A loop tyrosine, flanked by an arginine and a histidine two positions away on either side, was the most distinctive residue of this site on a STAS domain-containing protein from Pseudomonadota. All structures and binding effects described here were computed, and none was measured.

Target sequence: MDDSFIAKPLGRRQIDQAYPLVCVIAPGLAVEQWRAFAAAVLEAGGDAAARSGIMTVQNARGYLHGLFSYAIEEHLRHGRVMSVENFVVLDLFDVPGVAGTLLQAMDGLARGLGCAAIHTTLPERCVFDDITNNPIADCFFTEGHRRETVRLCKSLDSVNDNRSPDRKPERVGRRETE

Starting minibinder, 66 residues: MTKEEAIEEMKEKLEFIKKGGGSPSKEDIIYYVKIFYKAFKNDDEDFDFDLEEIIQIILSIFLSNQ

Co-folded model of the target and the binder:
């Protein structure tokens, strides 16, 4: 195992290399969707007025072990914040080296960009599934991140051009658990 | 999915990984063996891989066209 991880921005030549890592948090994502997202985020990051980018952790041979995407936003309560999404570590067995390096880079990046806070979106299972020993959430909490809000999602895909409203819902079983 | 489909997904992902890195070390190979073995073990209801089979697939991809 490489003794060191290096935090640095995703290179344009590494966009395809990062695809399998992103698939960990976005199963079924088409490579073209990833390419479009990454290209847009990296292009916007070159504009000083709209800071966005993708930070990675790599070993010395250039193999990616983790990444997150970010954008600078104005938040009603916190002012200037760094919004972090797509945080992923490829090591499913032990995360402290990779996650720690990413979180240190995240802190440095947000401070260097003048942010008053960092807002990170994590999958629900990372936060509420403690029984499976989810070290990602533990790393965040150890570094001072705290739960603040909940993001809800309503999919609008079923109303696209073909509309799939027919796949409907759990009939009688509309009694979803929450 | 079938075992054959799982192998093809693994090979496709390994090709993307290989394209961006330098010559892989033994540690890089071990790292990816652990990652994919864990992934298949978590989906093991449909098929059974042993560790040697995962290792051979990964070696064949990483050492081909090096």

That tyrosine, target Y63, met binder I17, G22, P24, D28 and Y32. Nearby, binder D28 formed a salt bridge with target R61. The binder's first helix laid K13 and F16 against the target helix around P20, while its second reached target L90 and F93. This design was the first running best.

## Step 1: positions 16 and 22

The F16Y/G22Y mutant was predicted to bind far less avidly than the running best. No reliable pose emerged. Binder F16 had packed against target D16, Y19, P20 and V31, and the backbone of loop residue G22 had hydrogen-bonded to target R61 and Y63. A buried hydroxyl or a stiffened loop could have been responsible.

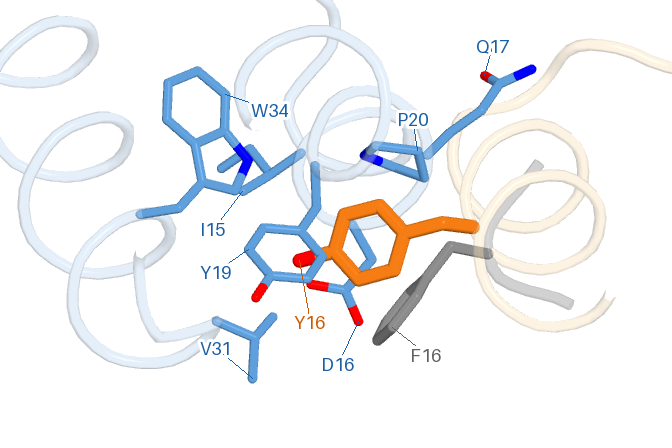
F16Y laid onto the earlier pose near target D16, Y19, P20 and V31, with the old side chain gray, the new one orange and target residues blue. These views use one predicted model apiece and draw its polar contacts as dashes; only those that persist from model to model count as bonds in the text.

## Step 2: positions 16 and 17

Scored F16N with I17F. Predicted verdict: a large loss. The binder could not be placed with confidence. Asparagine removed the ring at 16, while phenylalanine added bulk where I17 had met target P20 and Y63. Either could have disrupted the first helix's fit.

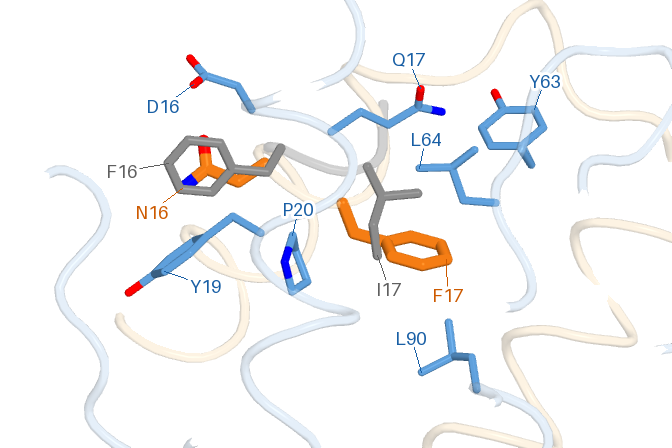
F16N and I17F laid onto the earlier pose near target Y19, P20 and Y63.

## Step 3: position 19

In the K19A variant, predicted recognition of the target was poorer than in the running best. Its pose was uncertain. This loop lysine had made no consistent contact with the target, so the contacts did not explain the result.

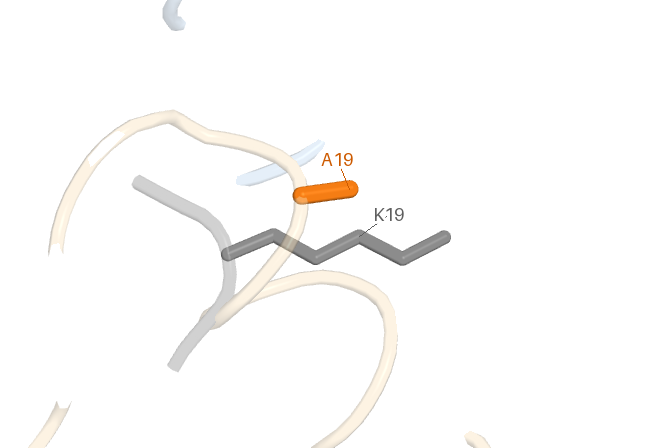
K19A, with no target residue close enough to be drawn.

## Step 4: positions 23 and 28

Following S23Y and D28E, the complex showed impaired binding in the model. No dependable pose was found. Loop residue S23 had only grazed target R61 and Y63, whereas D28, in the second helix, had engaged both and hydrogen-bonded to target N59. Both side chains grew, and their effects could not be separated here.

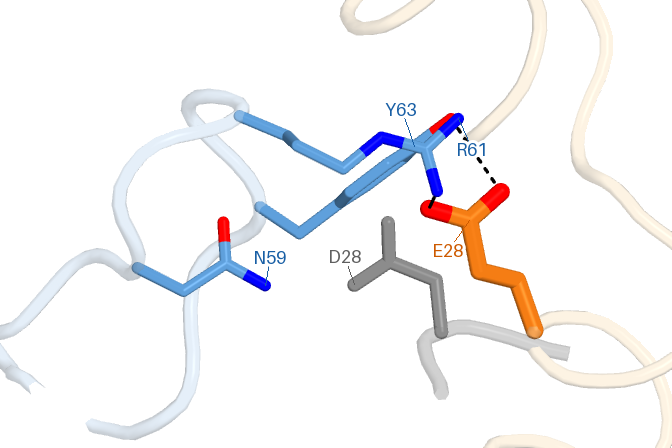
D28E near target N59, R61 and Y63.

## Step 5: position 21

The G21L mutant was expected to bind less avidly than the running best. Its placement was unresolved. The loop glycine had lain just within reach of target Q17, R61, G62 and Y63, and leucine perhaps did not fit there in this background.

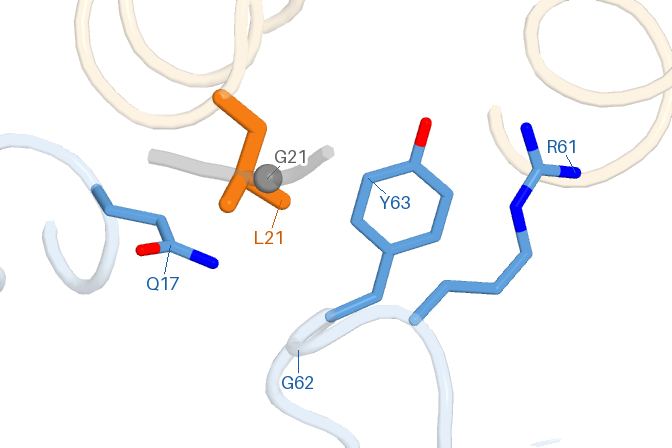
G21L near target Q17, R61, G62 and Y63.

## Step 6: position 25

Scored S25T. Predicted verdict: a gain, so the edit was kept. Threonine still packed against target R61 but lacked serine's hydrogen bond to it. Elsewhere, binder K19 gained a salt bridge with target D16, while also nearing the like-charged target R35. The branched side chain may have steadied the loop.

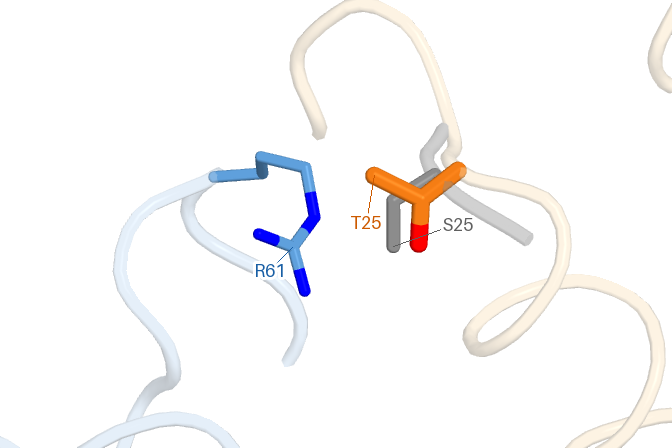
S25T beside target R61.

## Step 7: position 43

In the D43F variant, modelled recognition was poorer than in the running best. The aspartate, late in the second helix, had had no lasting contact. Phenylalanine reached target P27, but the pose shifted. Binder Y32 and F36 gained packing, while G22 and T25 lost contacts with target R61, and P24 left target Y63. The loop's grip was probably worth more than the new packing.

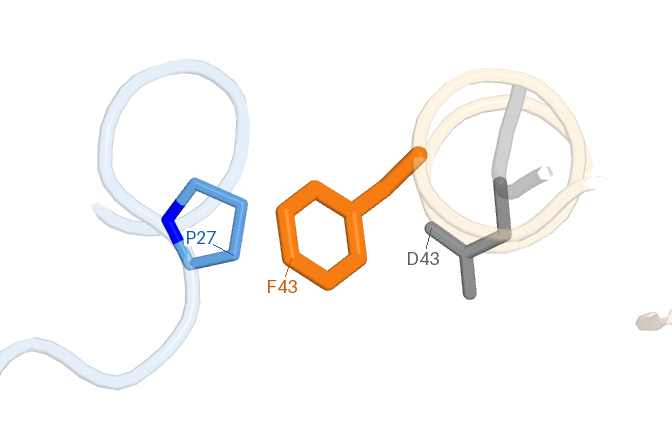
D43F near target P27, with the old binder laid onto the new pose.

## Step 8: positions 17 and 42

Following I17A and N42R, the complex showed improved predicted binding, and both edits were carried forward. Alanine only brushed target P20 and Y63, where isoleucine had packed. At 42, previously without a steady contact, arginine hydrogen-bonded to the backbone of target V24, despite the nearby positive charge of target R125.

Binder Y32 also gained a hydrogen bond to the backbone of target L64, and binder F36 met target P20. The smaller residue may have allowed closer seating, or the arginine may have added an anchor; neither was tested alone.

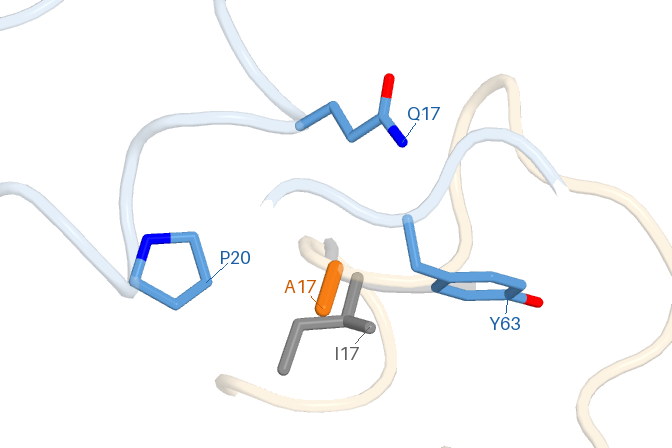
I17A near target Q17, P20 and Y63.

## Step 9: position 31

The Y31D mutant was predicted to bind more avidly and became the running best. The second-helix tyrosine had packed against target H65, L90 and L92, whereas aspartate made only faint contact. Binder K13 gained packing with target Y19 and binder I35 with target V24, while Y32 left target Y63. Removing the ring possibly let the binder settle toward the target helix.

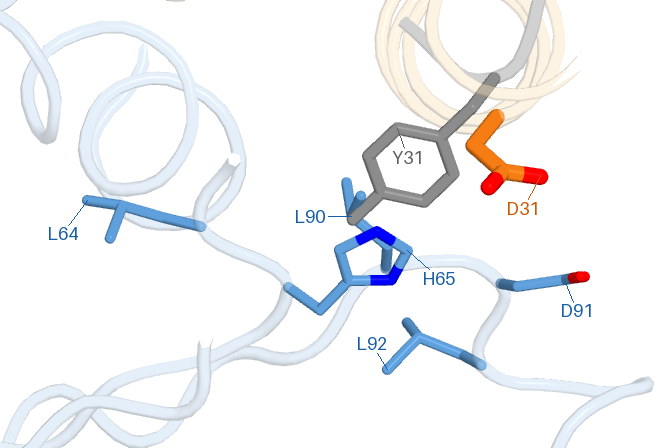
Y31D near target H65, L90 and L92.

## Step 10: position 21

Scored G21L again, on the current running best. Predicted verdict: a gain, and the edit was retained. Leucine packed against target Q17, G62 and Y63, turning glancing contact into a nonpolar surface, although binder G22 lost its backbone bond to target R61. The same edit had lost in step 5. The intervening edits, perhaps including the smaller residue at binder position 17, had apparently made room for it.

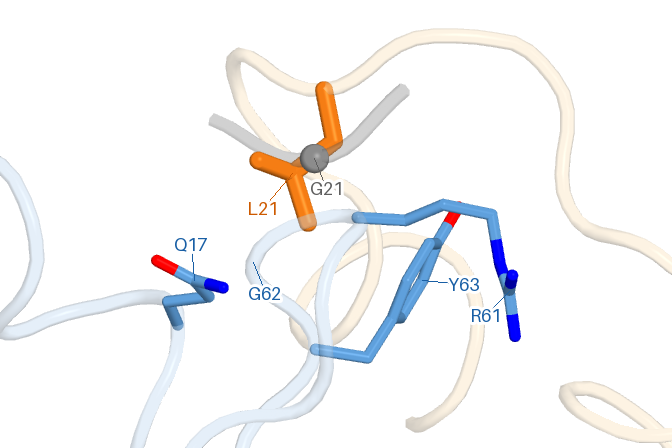
G21L beside target Q17, R61, G62 and Y63.

## Step 11: position 38

In the K38N variant, computed recognition was about equal to that of the running best, which stayed unchanged. The second-helix lysine had only skimmed target F93, and asparagine made no regular contact, so little seemed to be at stake.

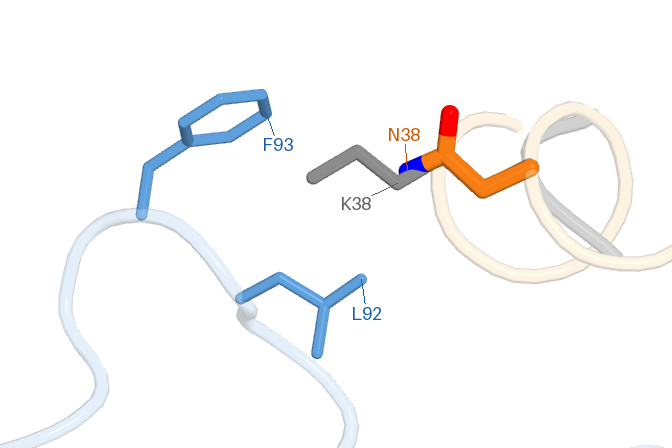
K38N near target L92 and F93.

## Step 12: positions 19 and 32

Following K19A and Y32W, the complex showed severely impaired binding in the model. Alanine gave up the salt bridge with target D16. Tryptophan kept tyrosine's packing against target P20, L21 and L90 but lost the hydrogen bond to the target L64 backbone. Binder G22 and D28 also lost their bonds to target Y63 and N59. Losing several polar contacts together plausibly explained the size of the drop.

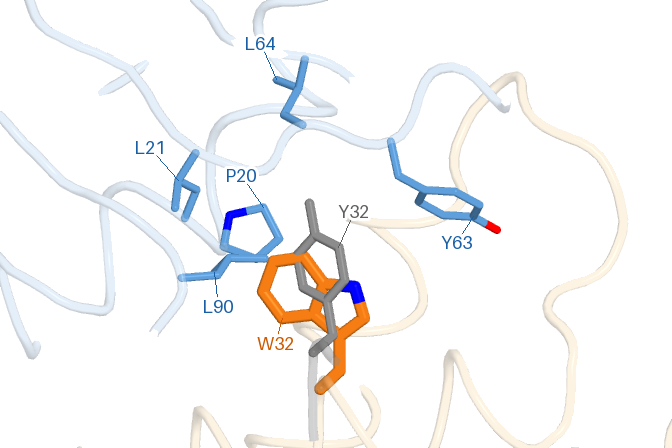
Y32W among target P20, L21, Y63, L64 and L90.

## Step 13: positions 31 and 32

The D31Y/Y32W mutant was expected to bind much as the running best did, and was not kept. The restored tyrosine hydrogen-bonded to target H65 and packed against target L90, L92 and F93. Tryptophan traded target P20, L21 and the L64 bond for target Y63, keeping L90. Gains on one side of the site may have offset losses on the other.

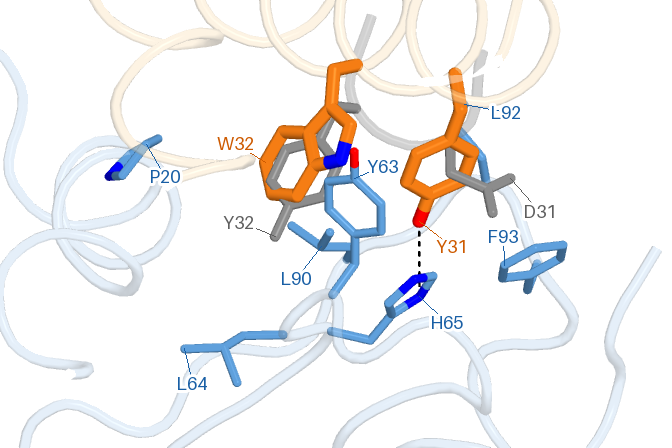
D31Y and Y32W near target Y63, H65, L90, L92 and F93.

## Step 14: position 28

Scored D28E. Predicted verdict: neutral, so aspartate stayed. Glutamate preserved the hydrogen bond to target N59, the salt bridge with target R61 and the packing on target Y63. Here the carboxylate seemed to matter more than its reach. This cast suspicion on S23Y in step 4, although that background differed.

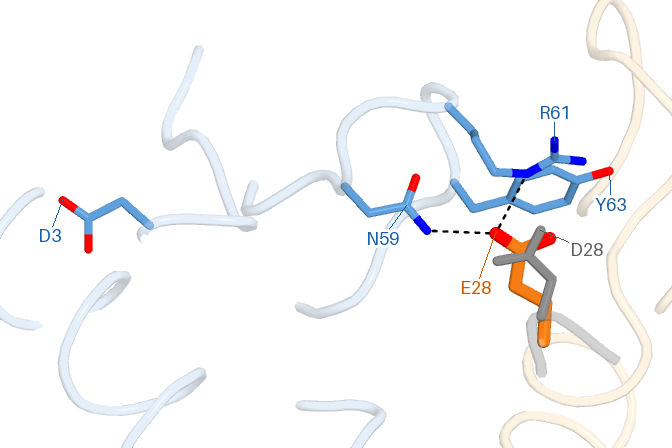
D28E beside target N59, R61 and Y63.

## Step 15: positions 13 and 28

In the K13M/D28E variant, predicted recognition was poorer than in the running best. Methionine packed against target Y19, P20 and C23 as lysine had, and glutamate kept aspartate's contacts. Since D28E alone was neutral, K13M was the likely cause, though the contacts did not show why.

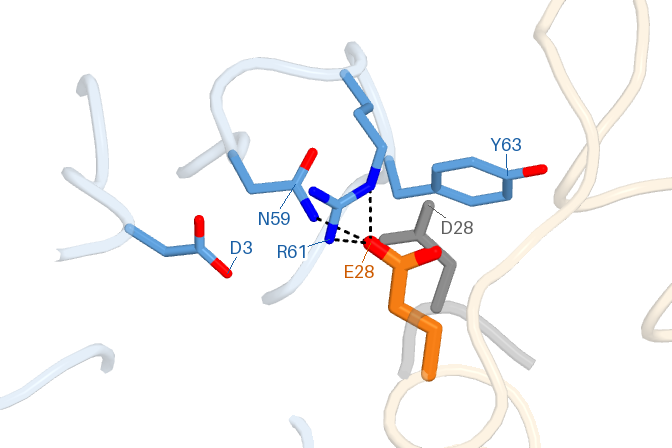
D28E near target D3, N59, R61 and Y63.

## Step 16: positions 19 and 28

Following K19A and D28E, the complex showed impaired predicted binding. Glutamate again held its contacts, while alanine lost the salt bridge with target D16 and barely reached target Q17. Every variant carrying K19A had lost, even before that bridge appeared, so the lysine may also have contributed through overall charge or loop shape.

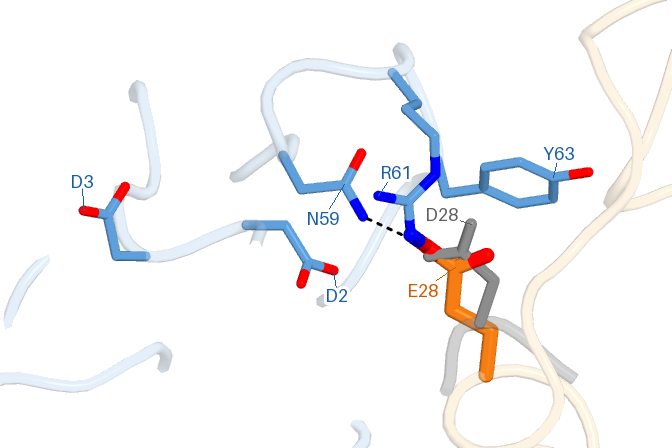
D28E near target D2, D3, N59, R61 and Y63.

## What this target wants

The best design came from step 10 and carried I17A, G21L, S25T, Y31D and N42R. It had a confidently modelled interface and was predicted to bind far better than the start.

Final sequence: MTKEEAIEEMKEKLEFAKKGLGSPTKEDIIDYVKIFYKAFKRDDEDFDFDLEEIIQIILSIFLSNQ

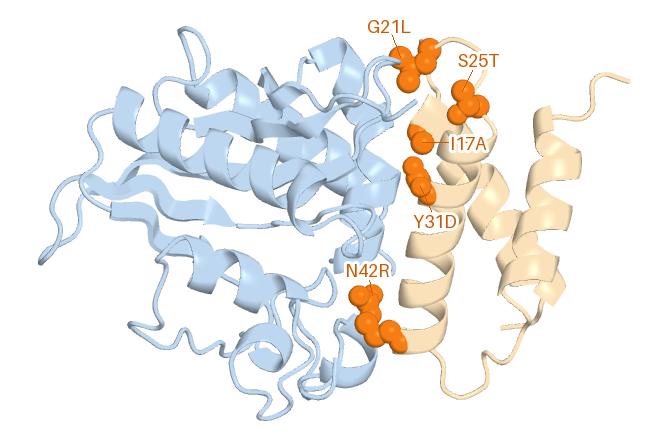
The final complex, with the target pale blue, the binder pale orange and side chains that differ from the start as orange spheres.

Against the target helix around P20, the predictions favored binder F16, supported by nonpolar I35 and F36, with lysines at 13 and 19, the latter pairing with target D16. Around target Y63 and R61, they favored a loop carrying G22, P24 and T25, plus either acidic side chain at binder position 28. Leucine at 21 helped only in the later background, which included a small residue at 17.

Along the binder's second helix, Y32 offered both packing and a hydrogen bond to the target backbone, and aspartate suited 31 better than tyrosine did alongside it. R42 supplied another backbone bond, though its own contribution was not isolated. Position 38 mattered little in the one test made.

The predictions argued against removing binder K19, putting methionine at 13, or adding a phenylalanine at 43 that shifted the loop's hold on target R61 and Y63. Replacing binder F16 also looked risky, although it was only tried together with other edits.